Side-chain replacements in a nanobody directed at DndE

The target is the DNA sulfur modification protein DndE from Gammaproteobacteria, possibly a single domain of it: MLPTRGLKLTKETEELLRRLKLKAKVTPNVVSRLAFFKSVESGYRYHDPSIKLDGSLVLDKVTWLGDLTLVIDCTLKMLYPSLDSKELEKAWATHVQHGVKTLRSAKSLVDIV

The starting binder is a nanobody (VHH) of 126 residues: EVQLVESGGGLVQPGGSLRLSCAASGRLSGILMMAWFRQAPGQEREFVAGILKAPGVTLYADSVRGRFTNSRDNSKNTLYLQMNSLRAEDTAVYYCAALPLASAFSVFPYNYYAYWGQGTLVTVSS

Co-folded model of the target and the binder:
């Protein structure tokens, strides 16, 4: 399970989300959820534990994940059954980063799909 | 762009079983979840069971947990709902539905699902 306390992304991911908010008028939280699933669907997988979660925005689990909290937790558990909560945060942040990079050319929510 | 066709509904006695099928076609790449909903007379469509396209996580409404099993075949284009230990309260029109990733703010409310089959009637009666 992801930690229930504050979760962080990388600084790079936060910058991309900020740019998408300005360009496409979408909230970072919603974009992060879409990015997560686009990354998982593509077959990409977390493999680099050296990732540094150096973002400044620290939001609790429910704030990041919203009503998809259960779905995202279950997805991470199925993909990474042996990872602890700290490593699962890295896996989540890795998926968000990967997915956001594929979305950064979007002009609106319709383009994100 | 996504087409869903249900089959397998019918009349069954309490305690009996039915298996519903949902044949899916079209562009499935943008779909997060496939789900079964049901609607009894005078009620809104309610979530019954769902399965994530990848990695295949399954979810069930509390009222059906342990009695219904949601599954997909190896081709990944057909969704099944195995319904066991049926009760009169399970009488409803059953719908197959698909949830686009872009509209997936939650997975339980029916209004987020963009694609629907025609429905198949299940009647549980003595």
């Amino acid at each position: 399970m992801l930690p229930t306390r504050g979760l962080k992304l990388t600084k790079e991911t936060e910058e991309l989300l900020r740019r998408l908010k300005l360009k496409a008028k979408v909230t970072p939280n919603v974009v992060s959820r879409l990015a997560f699933f686009k990354s998982v669907e593509s077959g990409y997988r977390y493999h680099d534990p050296s990732i540094k979660l150096d973002g400044s925005l620290v939001l609790d689990k429910v704030t990041w994940l919203g009503d998809l909290t259960l779905v995202i937790d279950c997805t991470l558990k199925m993909l990474y059954p042996s990872l602890d909560s700290k490593e699962l945060e890295k896996a989540w942040a890795t998926h968000v980063q990967h997915g956001v990079k594929t979305l950064r050319s979007a002009k609106s929510l319709v383009d994100i799909v | 762009e996504v087409q869903l066709v249900e089959s397998g509904g019918g009349l069954v006695q309490p305690g009996g079983s039915l298996r519903l099928s949902c044949a899916a076609s079209g562009r499935l790449s943008g779909i997060l979840m496939m789900a079964w909903f049901r609607q009894a007379p005078g009620q809104e469509r309610e979530f019954v069971a769902g399965i994530l396209k990848a990695p295949g996580v399954t979810l069930y409404a509390d009222s059906v947990r342990g009695r219904f099993t949601n599954s997909r075949d190896n081709s990944k284009n057909t969704l099944y709902l195995q319904m066991n230990s049926l009760r009169a309260e399970d009488t409803a029109v059953y719908y197959c539905a698909a949830l686009p990733l872009a509209s997936a703010f939650s997975v339980f409310p029916y209004n987020y699902y963009a694609y629907w089959g025609q429905g198949t009637l299940v009647t549980v009666s003595s």

The target site is mostly helical and largely nonpolar, with Val30, Leu34, Phe37, Val40, Leu70, Val71, Cys74, Thr75, Met78 and Leu79 beside charged Lys38 and Glu41. Loops add Arg45, Asp67 and Leu68. The binder reaches it with CDR1, CDR2 and CDR3. Numbering runs sequentially along each chain and follows no antibody scheme.

All structures and changes in binding described here are computed, not measured. Every replacement is in the binder, and each mutant is compared with the parent sequence, meaning the best design up to that point.

What does Gly56Met do in CDR2?

Prediction: Predicted affinity falls sharply. Gly56 only grazes the target's Met78, and the mutant cannot be placed reliably on the target. Glycine permits backbone angles that other residues resist, so the loop may need it here, or may lack room for a side chain.

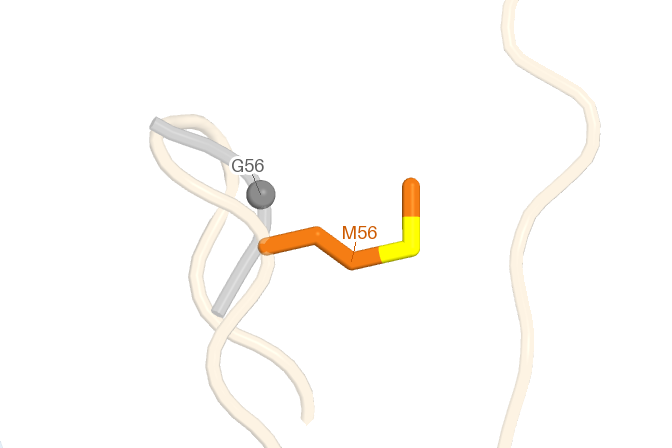
Gly56Met, with no target residue near enough to draw; close-ups show old side chains in gray, new ones in orange and target residues in blue. Here and below, any dashes link polar atoms that lie close in one sampled model; only those that persist from model to model count as bonds in the text.

How does Leu32Phe, in CDR1, affect binding?

Prediction: Predicted affinity rises, and this mutant becomes the parent sequence. Both side chains lie against the target's Phe37, but a broad aromatic ring probably covers it better. The binder's Leu101 gives up its own contact with Phe37.

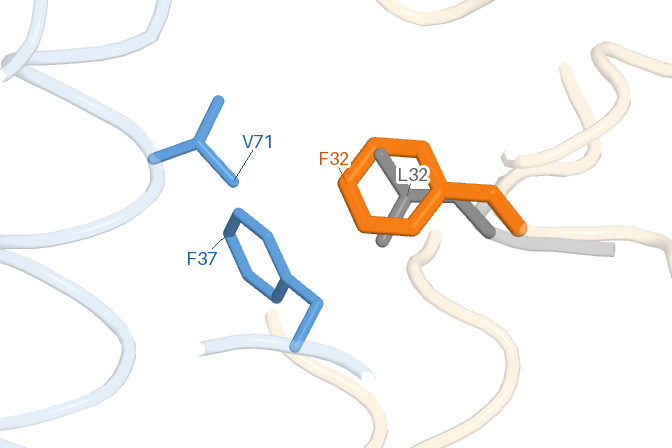
Leu32Phe beside the target's Phe37 and Val71.

What follows from Pro55Ser in CDR2?

Prediction: The replacement is predicted to be strongly deleterious. Pro55 nestles against the target's Thr75, Met78 and Leu79, whereas serine yields no dependable complex. Proline offers a nonpolar ring and a restrained backbone, and a small, polar serine presumably sacrifices both.

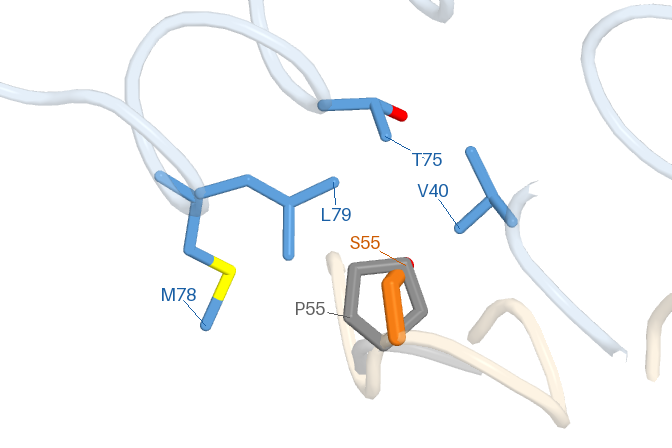
Pro55Ser with the target's Val40, Thr75, Met78 and Leu79.

What is the effect of Phe105Gln in CDR3?

Prediction: Predicted affinity decreases greatly. Phe105 rests on the target's Val30, while glutamine only brushes Val30 and Arg33. The binder shifts: its Phe32 reaches the target's Leu68, and its Ser106 hydrogen-bonds to Asp67. Meanwhile its Leu52, Pro55 and Val57 lose the target's Val71, Leu79 and Cys74, respectively. A polar amide seems a poor substitute for the ring.

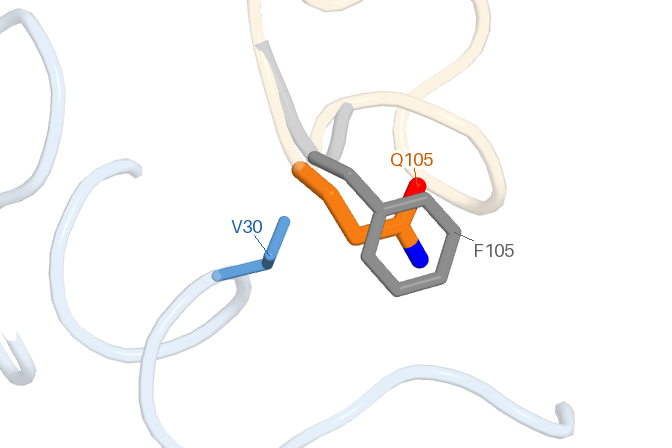
Phe105Gln near the target's Val30, with the old binder laid onto the new pose.

How does Phe32Leu/Val57Pro, spanning CDR1 and CDR2, fare?

Prediction: There is a large fall in predicted affinity. Leu32 still meets the target's Phe37, and Pro57 keeps valine's contacts with Cys74, Thr75 and Met78. The binder's Lys53 gains a salt bridge to the target's Glu41, but its Pro55 leaves Thr75, Met78 and Leu79. The new proline may reshape the loop, although undoing Leu32Phe probably contributes too.

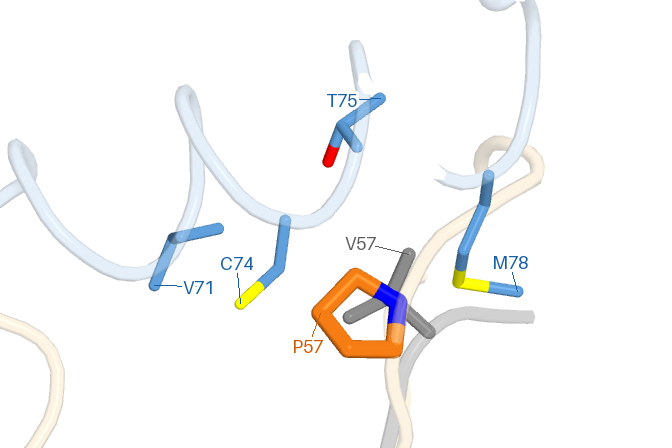
Val57Pro with the target's Val71, Cys74, Thr75 and Met78.

What happens with Ala54Val/Ser103Arg, in CDR2 and CDR3?

Prediction: The pair is predicted to be beneficial, and both replacements enter the parent sequence. Ala54 touches the target's Glu41, and the larger valine also reaches nonpolar Val40. Neither serine nor arginine at 103 makes a lasting target contact. Added packing by valine is a plausible explanation, but no mutant separates the two changes.

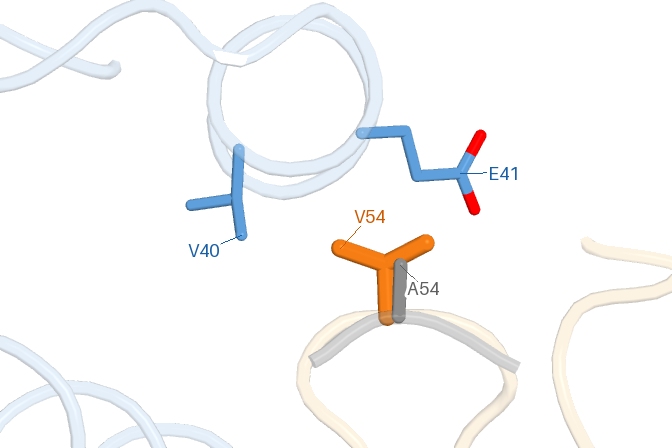
Ala54Val beside the target's Val40 and Glu41.

What does Val54Tyr do at the same CDR2 position?

Prediction: Predicted affinity falls. Tyrosine retains the contacts with the target's Val40 and Glu41 and adds a hydrogen bond to Arg45, so lost contacts do not explain the result. The ring may be too bulky here, and a hydrogen bond that competes with water often brings little.

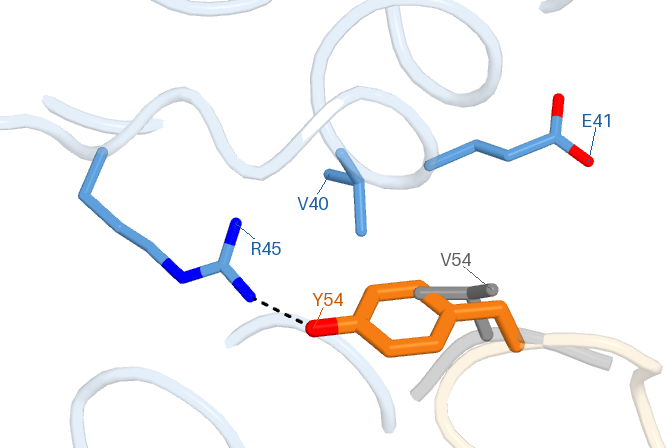
Val54Tyr with the target's Val40, Glu41 and Arg45.

How does Phe105Gln behave now that the binder carries Val54 and Arg103?

Prediction: Again, predicted affinity decreases steeply. Glutamine leaves the target's Val30 and merely skims Asp67 and Leu68. Seeing this in two backgrounds supports the inference that Val30 needs a hydrophobic partner.

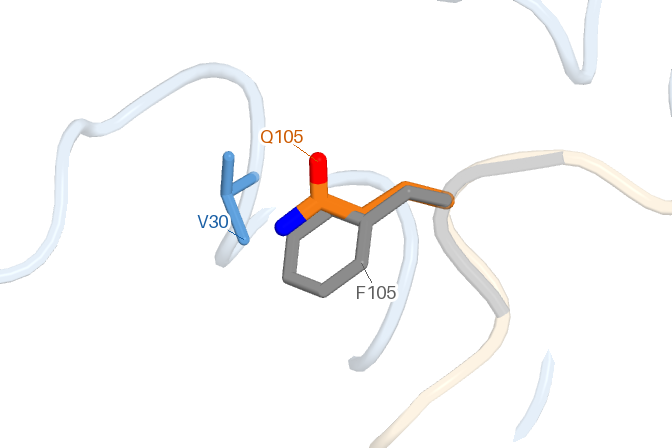
Phe105Gln and the target's Val30.

What comes of Leu52Phe in CDR2?

Prediction: This replacement is predicted to be highly deleterious. Either side chain contacts the target's Phe37 and Val71, but with phenylalanine the binder moves. Its Val54 trades the target's Val40 and Glu41 for Met78, and its Pro55 loses Thr75. New contacts from the binder's Phe32 to Leu68, and a salt bridge from its Lys53 to Glu41, do not compensate. The ring probably crowds a space that fits leucine.

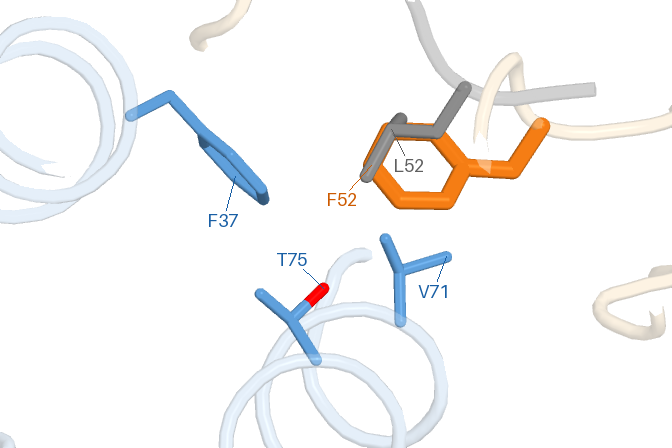
Leu52Phe with the target's Phe37, Val71 and Thr75.

How does Ala102Leu, in CDR3, compare with the parent sequence?

Prediction: It is predicted to be neutral and is not carried forward. Alanine touches the target's Val113, and leucine adds Leu109. These residues lie near the end of the target chain, outside the main site, where extra nonpolar contact apparently counts for little.

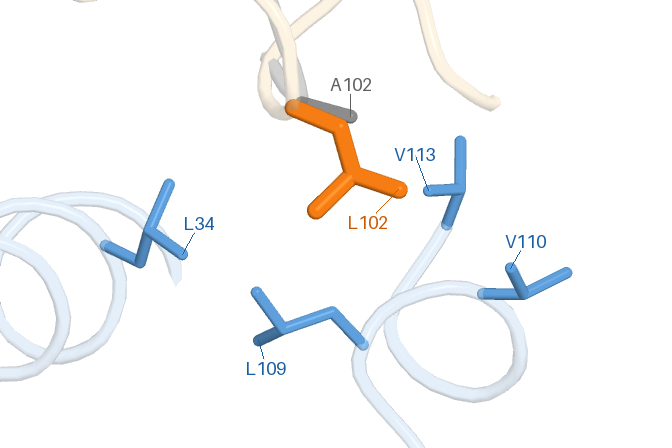
Ala102Leu with the target's Leu34, Leu109, Val110 and Val113.

What is the result of Phe105Tyr/Val107Ile in CDR3?

Prediction: Predicted affinity decreases. Tyrosine stays on the target's Val30, but where Val107 sits firmly against Val71, isoleucine only grazes Val71 and Leu68. The binder's Ala102 also picks up the target's Ile112. The added hydroxyl, the longer branch or both could spoil the fit.

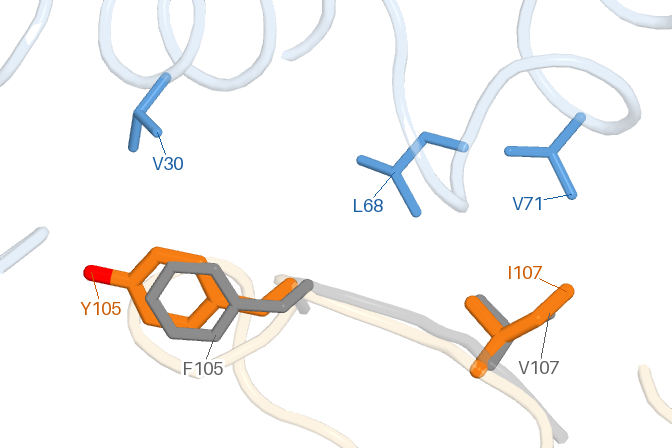
Phe105Tyr/Val107Ile with the target's Val30, Leu68 and Val71.

What about Phe105Gln/Ala114Ser, also in CDR3?

Prediction: Predicted affinity falls a long way, and no trustworthy binding pose emerges. In the parent sequence, Phe105 covers the target's Val30 and Ala114 has no stable target contact. Phe105Gln alone is predicted to be very costly, so little can be learned about Ala114Ser.

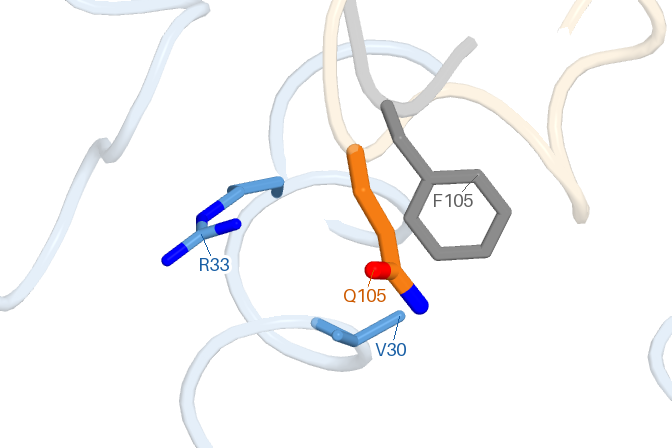
Phe105Gln near the target's Val30 and Arg33.

How does Phe32Leu/Leu59Arg, in CDR1 and CDR2, perform?

Prediction: A steep decrease in affinity is predicted, and the mutant's position on the target is uncertain. The replacements remove the ring facing the target's Phe37 and put a charge where the binder's Leu59 meets the target's Leu70. Arginine is probably ill suited to that nonpolar spot, though its share of the loss is not isolated.

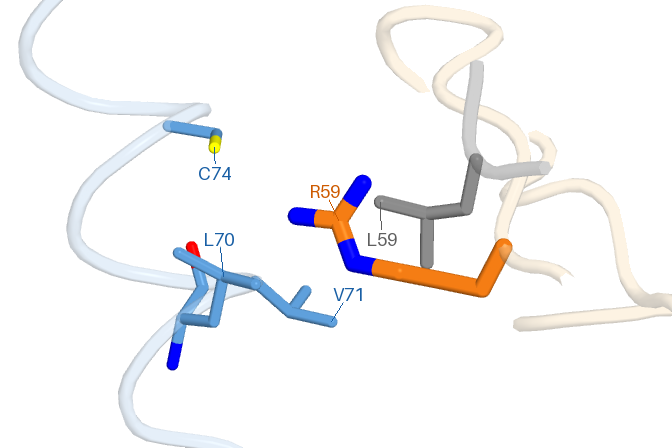
Leu59Arg with the target's Leu70, Val71 and Cys74.

What does Thr58Ile do in CDR2?

Prediction: Predicted affinity increases, and Ile58 joins the parent sequence. Neither threonine nor isoleucine touches the target consistently, so contacts do not account for the gain. Isoleucine might steady the strand that carries the binder's Val57 and Leu59.

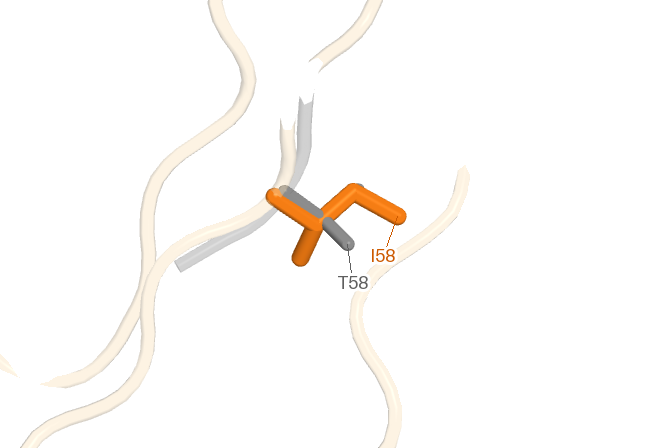
Thr58Ile, with no target residue close enough to be drawn.

What is the outcome of Phe32Leu/Gly56Ile, in CDR1 and CDR2?

Prediction: The combination is predicted to be strongly deleterious and has no reliable pose. In the parent sequence, Phe32 meets the target's Phe37 and Gly56 lightly touches Met78. The result agrees with Gly56Met in suggesting a need for glycine, but the return to Leu32 confounds it.

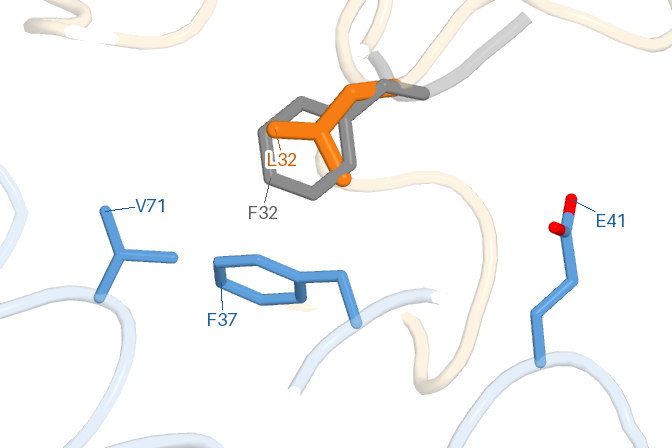
Phe32Leu with the target's Phe37, Glu41 and Val71.

How does Phe105Arg in CDR3 affect the complex?

Prediction: Predicted affinity falls markedly. Phenylalanine lies against the target's Val30, while the arginine mutant finds no convincing placement. Arginine is large, but its charged tip prefers water, so size alone does not seem to satisfy this position.

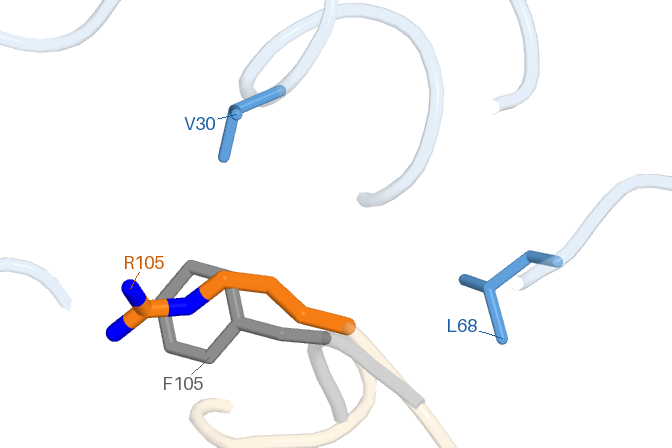
Phe105Arg near the target's Val30 and Leu68, with the mutant laid onto the earlier design's pose.

What happens with Phe32Val/Leu101Ala, in CDR1 and CDR3?

Prediction: Predicted affinity decreases sharply, and the complex cannot be modelled with confidence. Phe32 covers the target's Phe37, and Leu101 lies along Leu34 and Lys38. Shrinking both probably leaves this helix face poorly covered, though their separate effects are unknown.

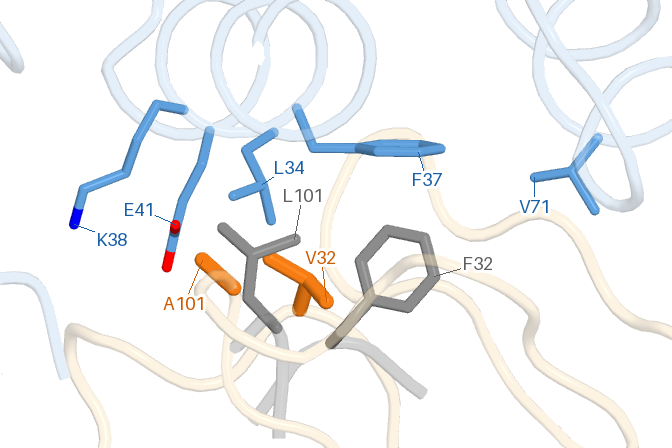
Phe32Val/Leu101Ala with the target's Leu34, Phe37, Lys38, Glu41 and Val71.

The best design overall carries Leu32Phe/Ala54Val/Thr58Ile/Ser103Arg. Its predicted affinity is far higher than that of the starting binder, and its modelled interface is moderately confident.

Its sequence is: EVQLVESGGGLVQPGGSLRLSCAASGRLSGIFMMAWFRQAPGQEREFVAGILKVPGVILYADSVRGRFTNSRDNSKNTLYLQMNSLRAEDTAVYYCAALPLARAFSVFPYNYYAYWGQGTLVTVSS

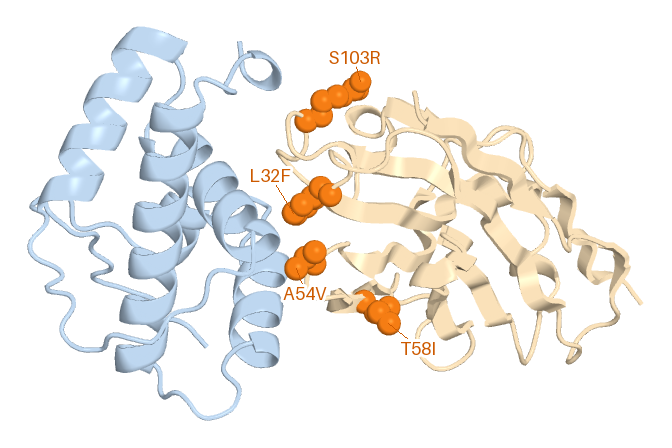
The final complex, with the target in pale blue, the binder in pale orange and the side chains that differ from the start as orange spheres.

For this target, the predictions favor closely fitted nonpolar side chains. They prefer phenylalanine at binder positions 32 and 105, facing the target's Phe37 and Val30. In CDR2 they favor Leu52 against the target's Val71, Pro55 against Thr75, Met78 and Leu79, and glycine at 56. Isoleucine is preferred at 58, despite making no steady contact.

Other preferences rest on paired replacements and are less certain: the binder's Val54 against the target's Val40 and Glu41, introduced with Arg103; Val57 against Cys74 and Met78; Leu59 near Leu70; Leu101 against Leu34 and Lys38; and Val107 against Val71. The binder's Ser106 stays beside the target's Asp67 but is untested.

The predictions disfavor polar or charged residues at binder position 105, serine at 55, bulky side chains at 56, and aromatic rings at 52 or 54. They also suggest that a new hydrogen bond or salt bridge is not worth disturbing the nonpolar fit.